The target is a cupin from Thioalkalivibrio.

Target sequence, with residues cited without a prefix: MRVITQNEHEFHPMGSDSDLEVCMVREAENGGISGFIRIRKGATLPRHRHIDAEETYMIKGRMDLGDGRIAQAGDYLVMDPDEVHEMVAMEDSLFFVTAHKGVEWL

Starting antibody Fv, with heavy (H:) and light (L:) chains each numbered sequentially: VH: EVQLQESGPGLVKPSQSLSLTCTVTGYSMTSPYWLNWLRQLPGNKLEWMGYIFFGLLKAYNPSLKRRISITRDTSKNQFFLQLNSVTTEDTATYYCARAWGKKKLAMDYWGQGTSVTVSS VL: DIQMTQTTSSLSASLGDRVTISCRASQDIKKKLNWYQQKPDGTVKLLIYYANNLQSGVPSRFSGSGSGTDYSLTISNLDQDDIATYFCQQDNSFHYTFGGGTKLEIK

Modelled complex:
Amino acid sequence: MRVITQNEHEFHPMGSDSDLEVCMVREAENGGISGFIRIRKGATLPRHRHIDAEETYMIKGRMDLGDGRIAQAGDYLVMDPDEVHEMVAMEDSLFFVTAHKGVEWL
Amino acid sequence: EVQLQESGPGLVKPSQSLSLTCTVTGYSMTSPYWLNWLRQLPGNKLEWMGYIFFGLLKAYNPSLKRRISITRDTSKNQFFLQLNSVTTEDTATYYCARAWGKKKLAMDYWGQGTSVTVSS
Amino acid sequence: DIQMTQTTSSLSASLGDRVTISCRASQDIKKKLNWYQQKPDGTVKLLIYYANNLQSGVPSRFSGSGSGTDYSLTISNLDQDDIATYFCQQDNSFHYTFGGGTKLEIK
Repeated sequence: MRVITQNEHEFHPMGSDSDLEVCMVREAENGGISGFIRIRKGATLPRHRHIDAEETYMIKGRMDLGDGRIAQAGDYLVMDPDEVHEMVAMEDSLFFVTAHKGVEWL
Repeated sequence: EVQLQESGPGLVKPSQSLSLTCTVTGYSMTSPYWLNWLRQLPGNKLEWMGYIFFGLLKAYNPSLKRRISITRDTSKNQFFLQLNSVTTEDTATYYCARAWGKKKLAMDYWGQGTSVTVSS
Repeated sequence: DIQMTQTTSSLSASLGDRVTISCRASQDIKKKLNWYQQKPDGTVKLLIYYANNLQSGVPSRFSGSGSGTDYSLTISNLDQDDIATYFCQQDNSFHYTFGGGTKLEIK
């Protein structure tokens, strides 16, 4: 059993701006990736393609999913391989992601 | 003491795939570095090809039309370039480079470059 | 794509001179502009990041300036070791682009 405590979380920018950050907690050679995404109110999770399936759990905040739906704390999302979207934070938001291969900026 | 070194074949035939390896010493790839591939085309033209960050996040130059793939192997401290369906226009010197820092994506260490010719 | 333009492709100067190399972006890049030096043997080195921050180990006679779409690299007290090609590069977008380079020669 490994435990990564909240105090050990290190967030790093996912681009040139600090409004979108990642804290990676798991990367396995053939077991995929897991991490926390933190995004400030009004910022965009830019248009991207999911390289493989991804599961997301909303911890805090609200995200406009780009299709009229809103995800909020407690919601669970599944993205299919090759799915393309962008999302906008309606509030300061935090979510957990786990995926086989992550995303590609478009 | 940080070093990046490109390696791979110097000659590739048209329509085949180009595969290059960047070997990194002096730091661990588990650190939050942006790992880039670049090339210098004839006429001194530098072109950014793509990067990988944490294995999570990738970006590719749109001009490469999904011919490109960047991957990494943290156990070997290596990351890789694959460029499919090459033509003579892919003849270049290829570089790997890293970027670090919360407020910059500037590439602070570069490999020495490796020459690749695409020819029949 | 953000296009980066270095209108001067070649520059000739004397030892001890002060030169300025210009770089223009096709849109506001919010100072997310880096300068690189490529020596004749092909080795590449970061000089300036975020428009005006000097990279560790780079002599203070190098400086950067600019904002918006217009940026410049200034090299004071030119030295023989400064014979190189200088490139600007933006990281404002996810898809990085370079200027065409400015080759500096010492006469």

All structures and binding outcomes here are computed, and none has been measured.

The first variant combines H:G55V and H:L57Y in CDR-H2, and its affinity is estimated to be lower than that of the starting design. Valine engages E27 and E29, which glycine hardly reached, while tyrosine keeps M14 but exchanges W105 for M24, I33 and V103. H:F54 loses H12 and H:L56 loses V22, so the added bulk may displace the loop. The starting design remains the running best.

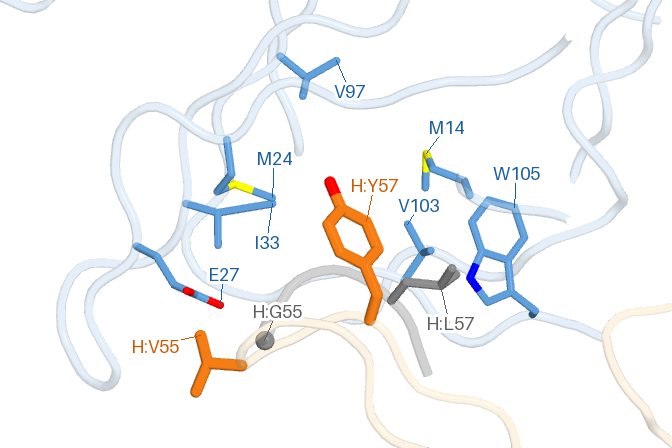
H:L57Y and H:G55V near M14, E27 and W105, with old side chains gray, new ones orange and target residues blue. Dashes in these pictures mark polar contacts in a single prediction; the discussion ignores those that don't recur across predictions.

For H:F54M with H:K58I, also in CDR-H2, the prediction is better binding. Methionine retains M24 but gives up H12. Isoleucine preserves lysine's contact with I51 and its backbone hydrogen bonds to V103 and W105, and adds packing against E104. A β-branched residue plausibly suits this strand-like pairing, although neither substitution is isolated. Both are carried forward.

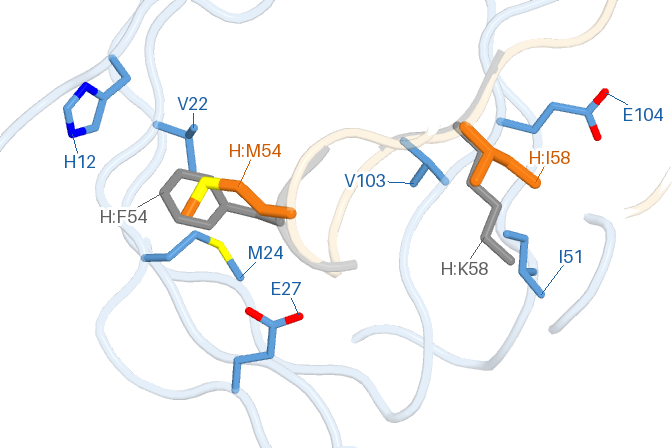
H:K58I and H:F54M with H12, M24, I51, V103 and E104.

After H:G55V and H:Y60D, predicted affinity is greatly reduced. The model cannot place this variant reliably, so its contacts are unknown. In the running best, the H:G55 backbone hydrogen-bonds to E27 and H:Y60 rests against E104. Aspartate could repel that glutamate, and valine may again strain the loop.

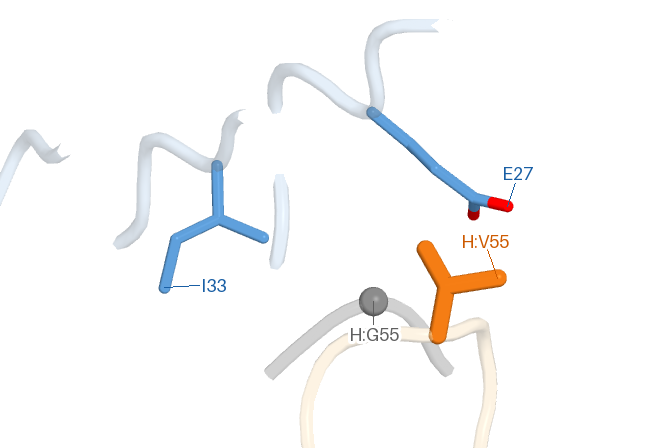
H:G55V with E27 and I33.

Once H:W34F in CDR-H1 and L:F94I in CDR-L3 are introduced, the modelled interaction strengthens. Phenylalanine holds M14 while releasing G15, and isoleucine holds W105 while releasing P46. H:Y51 switches from packing against W105 to hydrogen bonding with it, and L:K32 regains a salt bridge to D17 lost in the second variant. Smaller hydrophobic residues may let their neighbours settle more favourably. This variant becomes the running best.

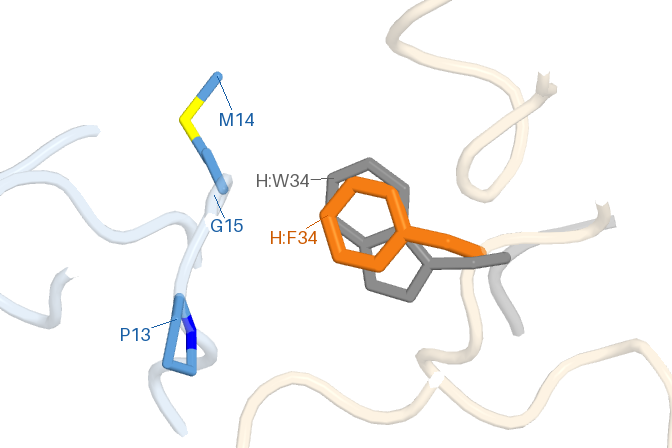
H:W34F with P13, M14 and G15.

With H:F34G and the CDR-H3 substitution H:K104E, the binder is expected to show a large loss in affinity relative to the running best. Glycine has no side chain to cover M14, the H:Y51 bond to W105 disappears, and H:I58 leaves I51 and E104. Glutamate, like lysine, only grazes S16, making the missing ring the likelier cause.

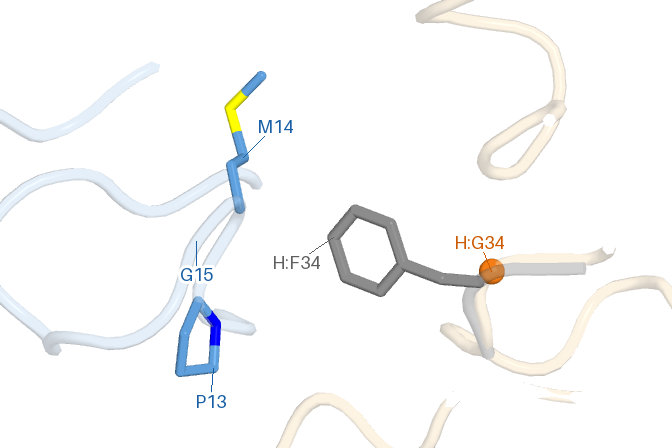
H:F34G with P13, M14 and G15.

Should H:Y51G and H:L57E be made, recognition is predicted to deteriorate sharply. No dependable bound structure emerges. Glycine removes the side chain that hydrogen-bonded to W105, while glutamate puts a charge where leucine lay against V103 and W105, a nonpolar setting that probably cannot accommodate it.

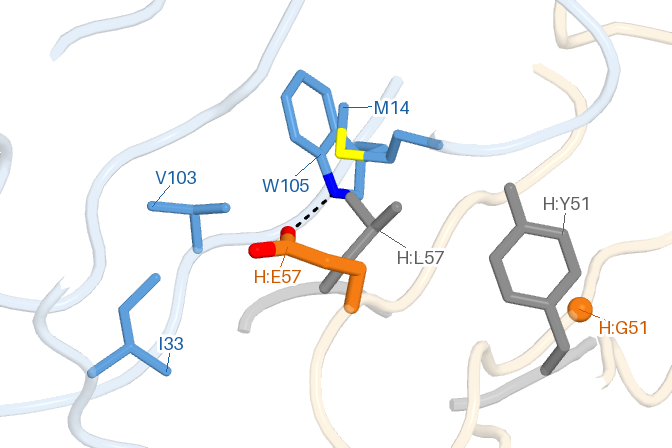
H:L57E and H:Y51G with M14, I33, V103 and W105.

The variant carrying H:Y60A and L:D91E has an estimated affinity far below that of the running best. Its placement is uncertain. Alanine lacks the ring that lay against E104, and the longer glutamate might disturb the backbone hydrogen bond that L:D91 made to S16 from CDR-L3.

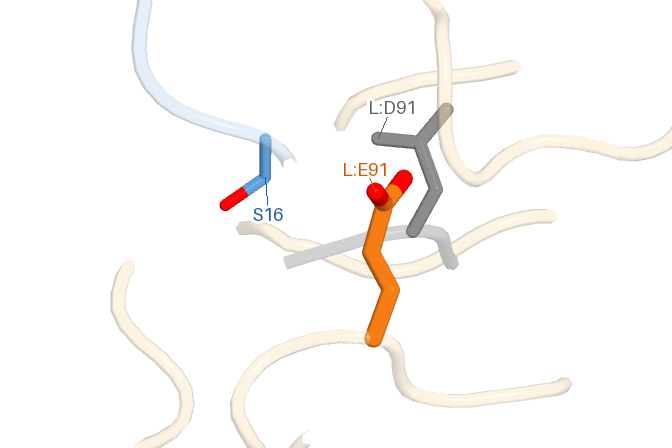
L:D91E with S16.

For H:P32A in CDR-H1 together with H:L57N, much worse binding is likely. Again the model finds no credible docking arrangement. Proline packed against H12 and may stiffen its loop. Asparagine is close to leucine in size but polar, which suggests that size alone is insufficient beside V103 and W105.

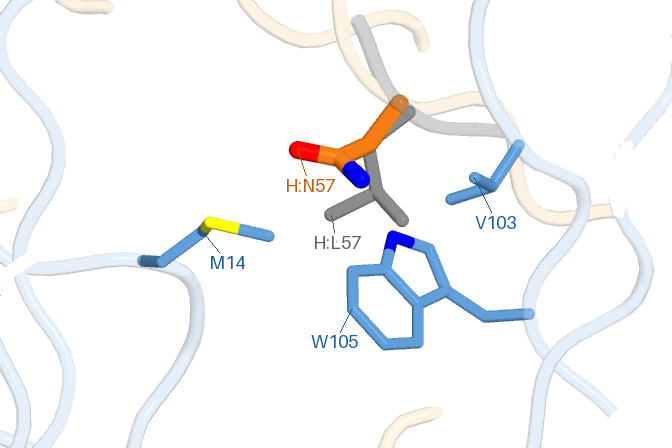
H:L57N with M14, V103 and W105.

After H:F53I and H:L56H in CDR-H2, computed affinity falls steeply. Isoleucine loses phenylalanine's contact with V22 and merely brushes M14. Histidine keeps the backbone bond to V103 but abandons M14, V22, M24 and I33 for G31 and K101. Its new hydrogen bond to the G31 backbone appears to be poor compensation for leaving this hydrophobic patch.

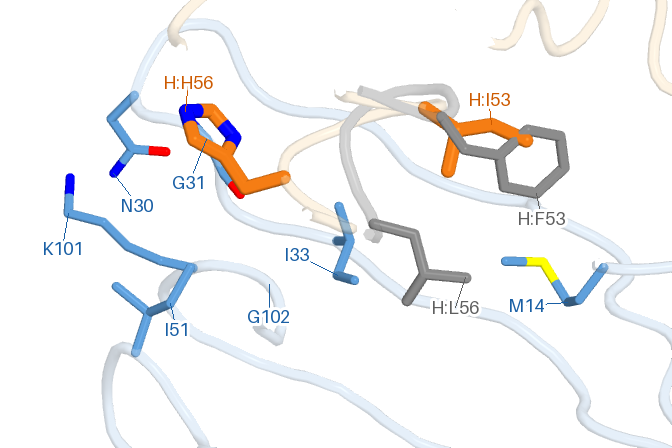
H:L56H and H:F53I with M14, G31, I33 and K101.

Once H:Y51N and H:Y60T are introduced, the predicted interaction weakens greatly. The bound geometry is unresolved. The original tyrosines hydrogen-bonded to W105 and packed against E104, respectively, and short polar replacements may lack the reach and surface for either role. Aspartate, alanine and threonine at H:60 have each accompanied a large predicted loss, though always with a second substitution.

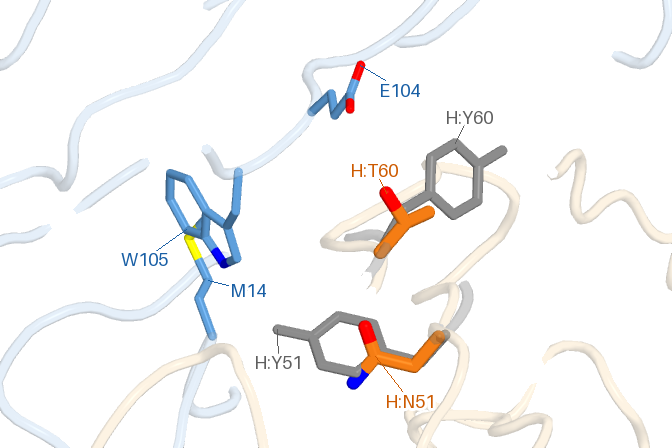
H:Y60T and H:Y51N, overlaid on the earlier design's pose, with M14, E104 and W105.

With H:L56F and L:D91T, the binder is expected to gain affinity over the running best. Phenylalanine meets M14, V22, M24 and I33 as leucine did, and the backbone bonds to V103 and S16 both survive. H:Y51 adds packing against W105 and H:L57 against M14, while H:G55 loses its bond to E27. A fuller hydrophobic fit could help, as could removing a negative charge near D17. Both substitutions enter the running best.

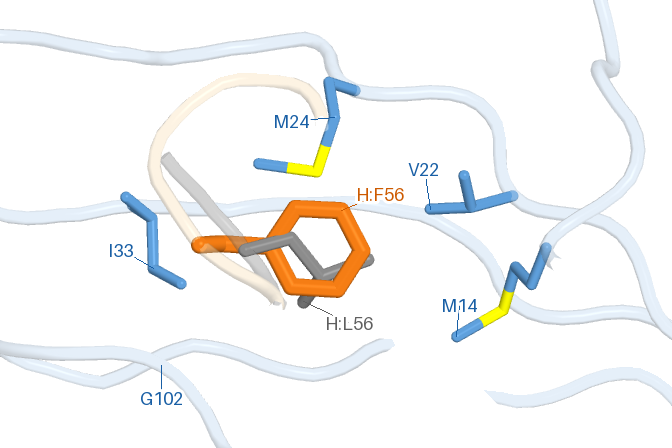
H:L56F with M14, V22, M24 and I33.

Should H:F56L and L:I94A be made, recognition is predicted to continue essentially unaltered. Leucine gives up I33, and alanine loses the contacts isoleucine makes with P46 and W105 in the running best. Restored contacts, including H:G55 with E27 and H:F34 with G15, may compensate. Neither substitution is retained.

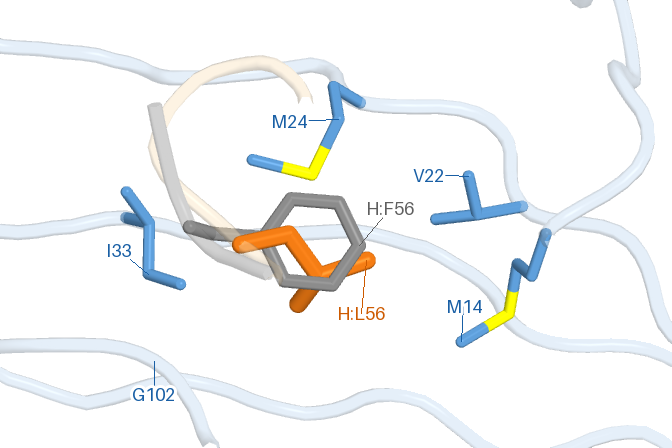
H:F56L with M14, V22, M24 and I33.

Pairing H:F56L with L:K32Y in CDR-L1 gives an estimated affinity close to that of the running best, which stays in place. Leucine again loses I33 as the H:G55 bond to E27 returns. Tyrosine still touches S16 but forfeits the salt bridge to D17, which thus seems dispensable. Leucine and phenylalanine both appear adequate at H:56, hinting that L:D91T contributed to the earlier predicted gain.

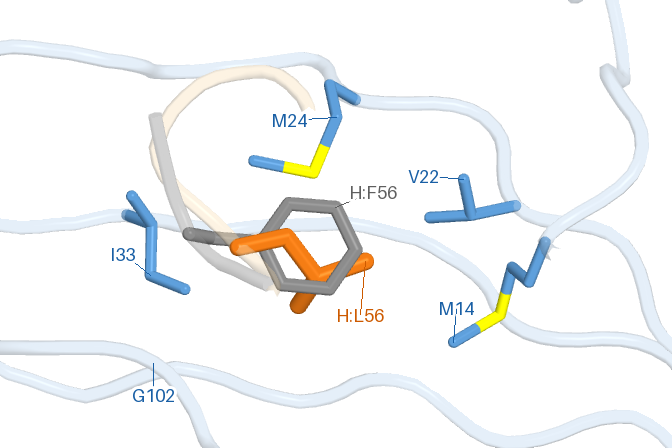
H:F56L beside M14, V22, M24 and I33.

For H:F34S with H:Y51I, the prediction is much worse binding. Neither new residue keeps a stable hold on the target, whereas the aromatic originals engaged M14 and W105. H:F53 also loses M14, H:L57 loses V103 and H:I58 loses I51, suggesting that the rings support neighbouring contacts. A new salt bridge from H:K65 to E104 does not make up the difference.

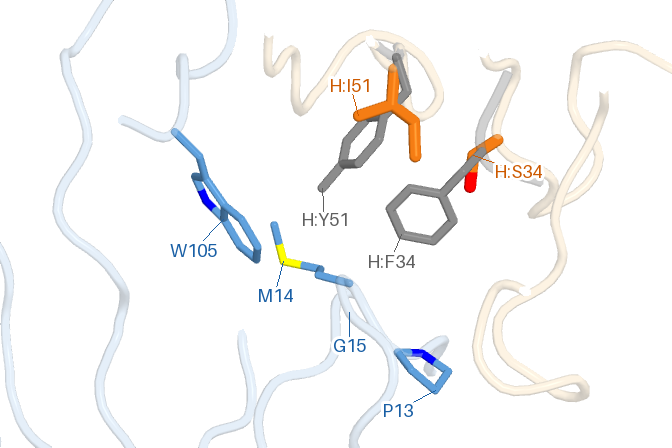
H:F34S and H:Y51I with M14, G15 and W105.

After H:L57R and H:I58V, predicted affinity is severely reduced. Arginine hydrogen-bonds to the M14 backbone and still touches W105, but loses leucine's packing against M14 and V103. Valine loses I51, E104 and the backbone bond to V103, and H:Y51 disengages from W105. Charge at H:57 and shorter reach at H:58 may both loosen the backbone pairing.

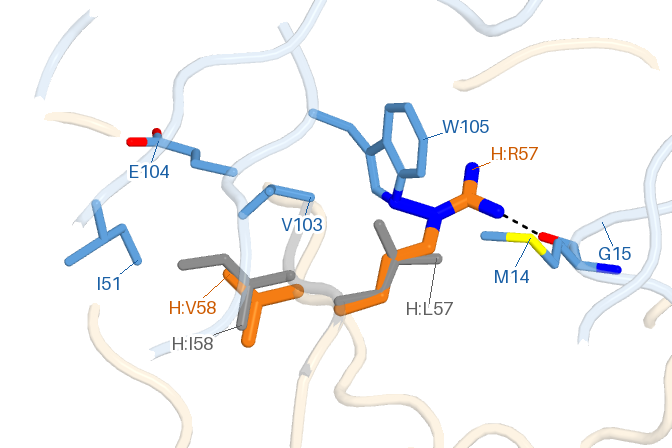
H:L57R and H:I58V with M14, I51, V103, E104 and W105.

Once L:K32R and the CDR-L3 substitution L:N92S are introduced, the modelled interaction persists at about the same strength. Arginine keeps the D17 salt bridge and replaces packing against S16 with a hydrogen bond to its backbone. Serine, like asparagine, scarcely reaches S16. This edge appears tolerant, and the running best is kept.

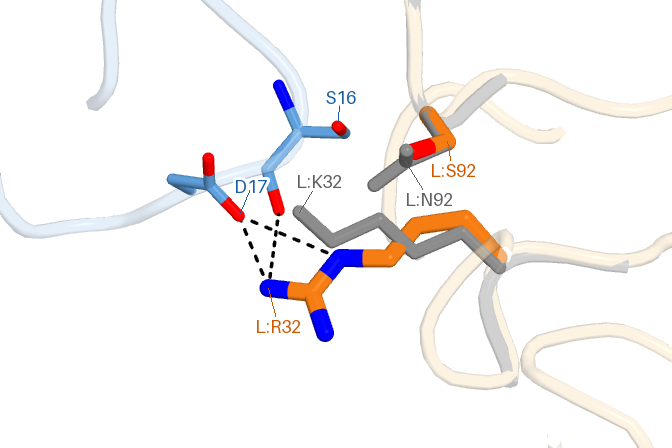
L:K32R and L:N92S with S16 and D17.

With H:K104H and L:N92D, the binder is expected to show parity with the running best. Histidine gains a hydrogen bond to the S16 backbone, while aspartate remains as peripheral as asparagine. H:Y60 loses E104 and L:K32 loses S16, so gains and losses may cancel. Neither substitution is carried forward.

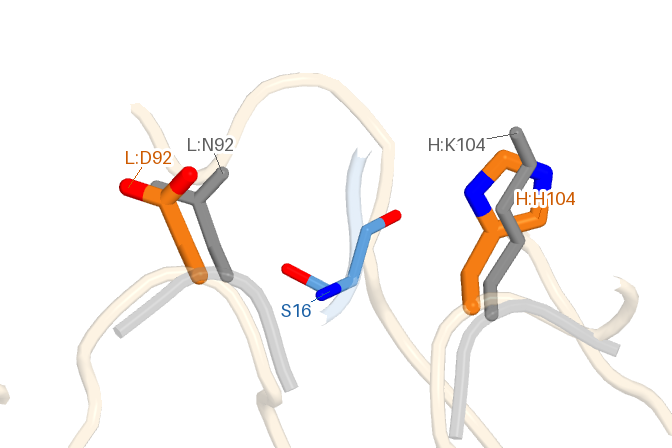
H:K104H and L:N92D with S16.

Should H:F53Q and H:I58M be made, recognition is predicted to deteriorate. Glutamine trades packing against M14 and V22 for a hydrogen bond to the P13 backbone, and H:F56 loses M14 and V22 as well. Methionine preserves I51 and the backbone pairing but not E104. The likely cost is poorer coverage of the hydrophobic patch.

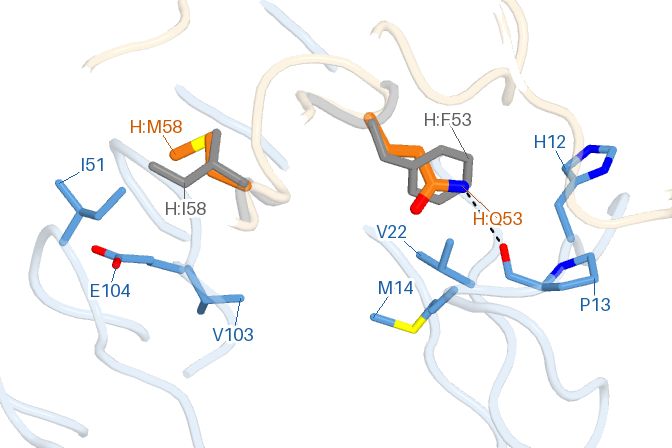
H:I58M and H:F53Q with P13, M14, V22, I51 and E104.

The best design overall is the eleventh variant, which carries H:W34F, H:F54M, H:L56F, H:K58I, L:D91T and L:F94I. Its interface is modelled with confidence, and it is predicted to bind far better than the starting design.

Final sequence: VH: EVQLQESGPGLVKPSQSLSLTCTVTGYSMTSPYFLNWLRQLPGNKLEWMGYIFMGFLIAYNPSLKRRISITRDTSKNQFFLQLNSVTTEDTATYYCARAWGKKKLAMDYWGQGTSVTVSS VL: DIQMTQTTSSLSASLGDRVTISCRASQDIKKKLNWYQQKPDGTVKLLIYYANNLQSGVPSRFSGSGSGTDYSLTISNLDQDDIATYFCQQTNSIHYTFGGGTKLEIK

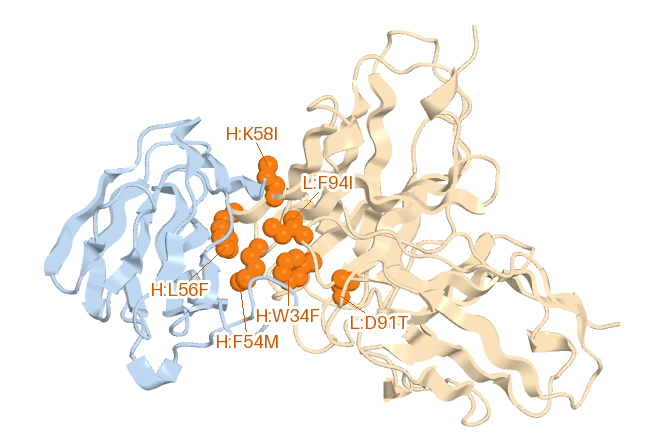
The final complex, with the target pale blue, the binder pale orange and side chains that differ from the start shown as orange spheres.

Although paired substitutions leave individual contributions uncertain, the predictions favour an interface centred on CDR-H2, with the backbones of H:56 and H:58 hydrogen-bonded to V103 and W105. The patch formed by M14, V22, M24 and I33 is best covered by phenylalanine at H:34 and H:53, methionine at H:54, and phenylalanine or leucine at H:56. Along V103 to W105, the preferred residues are tyrosine at H:51 and H:60, leucine at H:57 and isoleucine at H:58. Glycine at H:55 and threonine at L:91 are worth keeping, while L:32, L:92, L:94 and H:104 tolerate some variation.

The predictions disfavour small replacements for the aromatic residues, valine at H:55, and polar or charged side chains at H:53, H:56 and H:57, even when these offer a new hydrogen bond.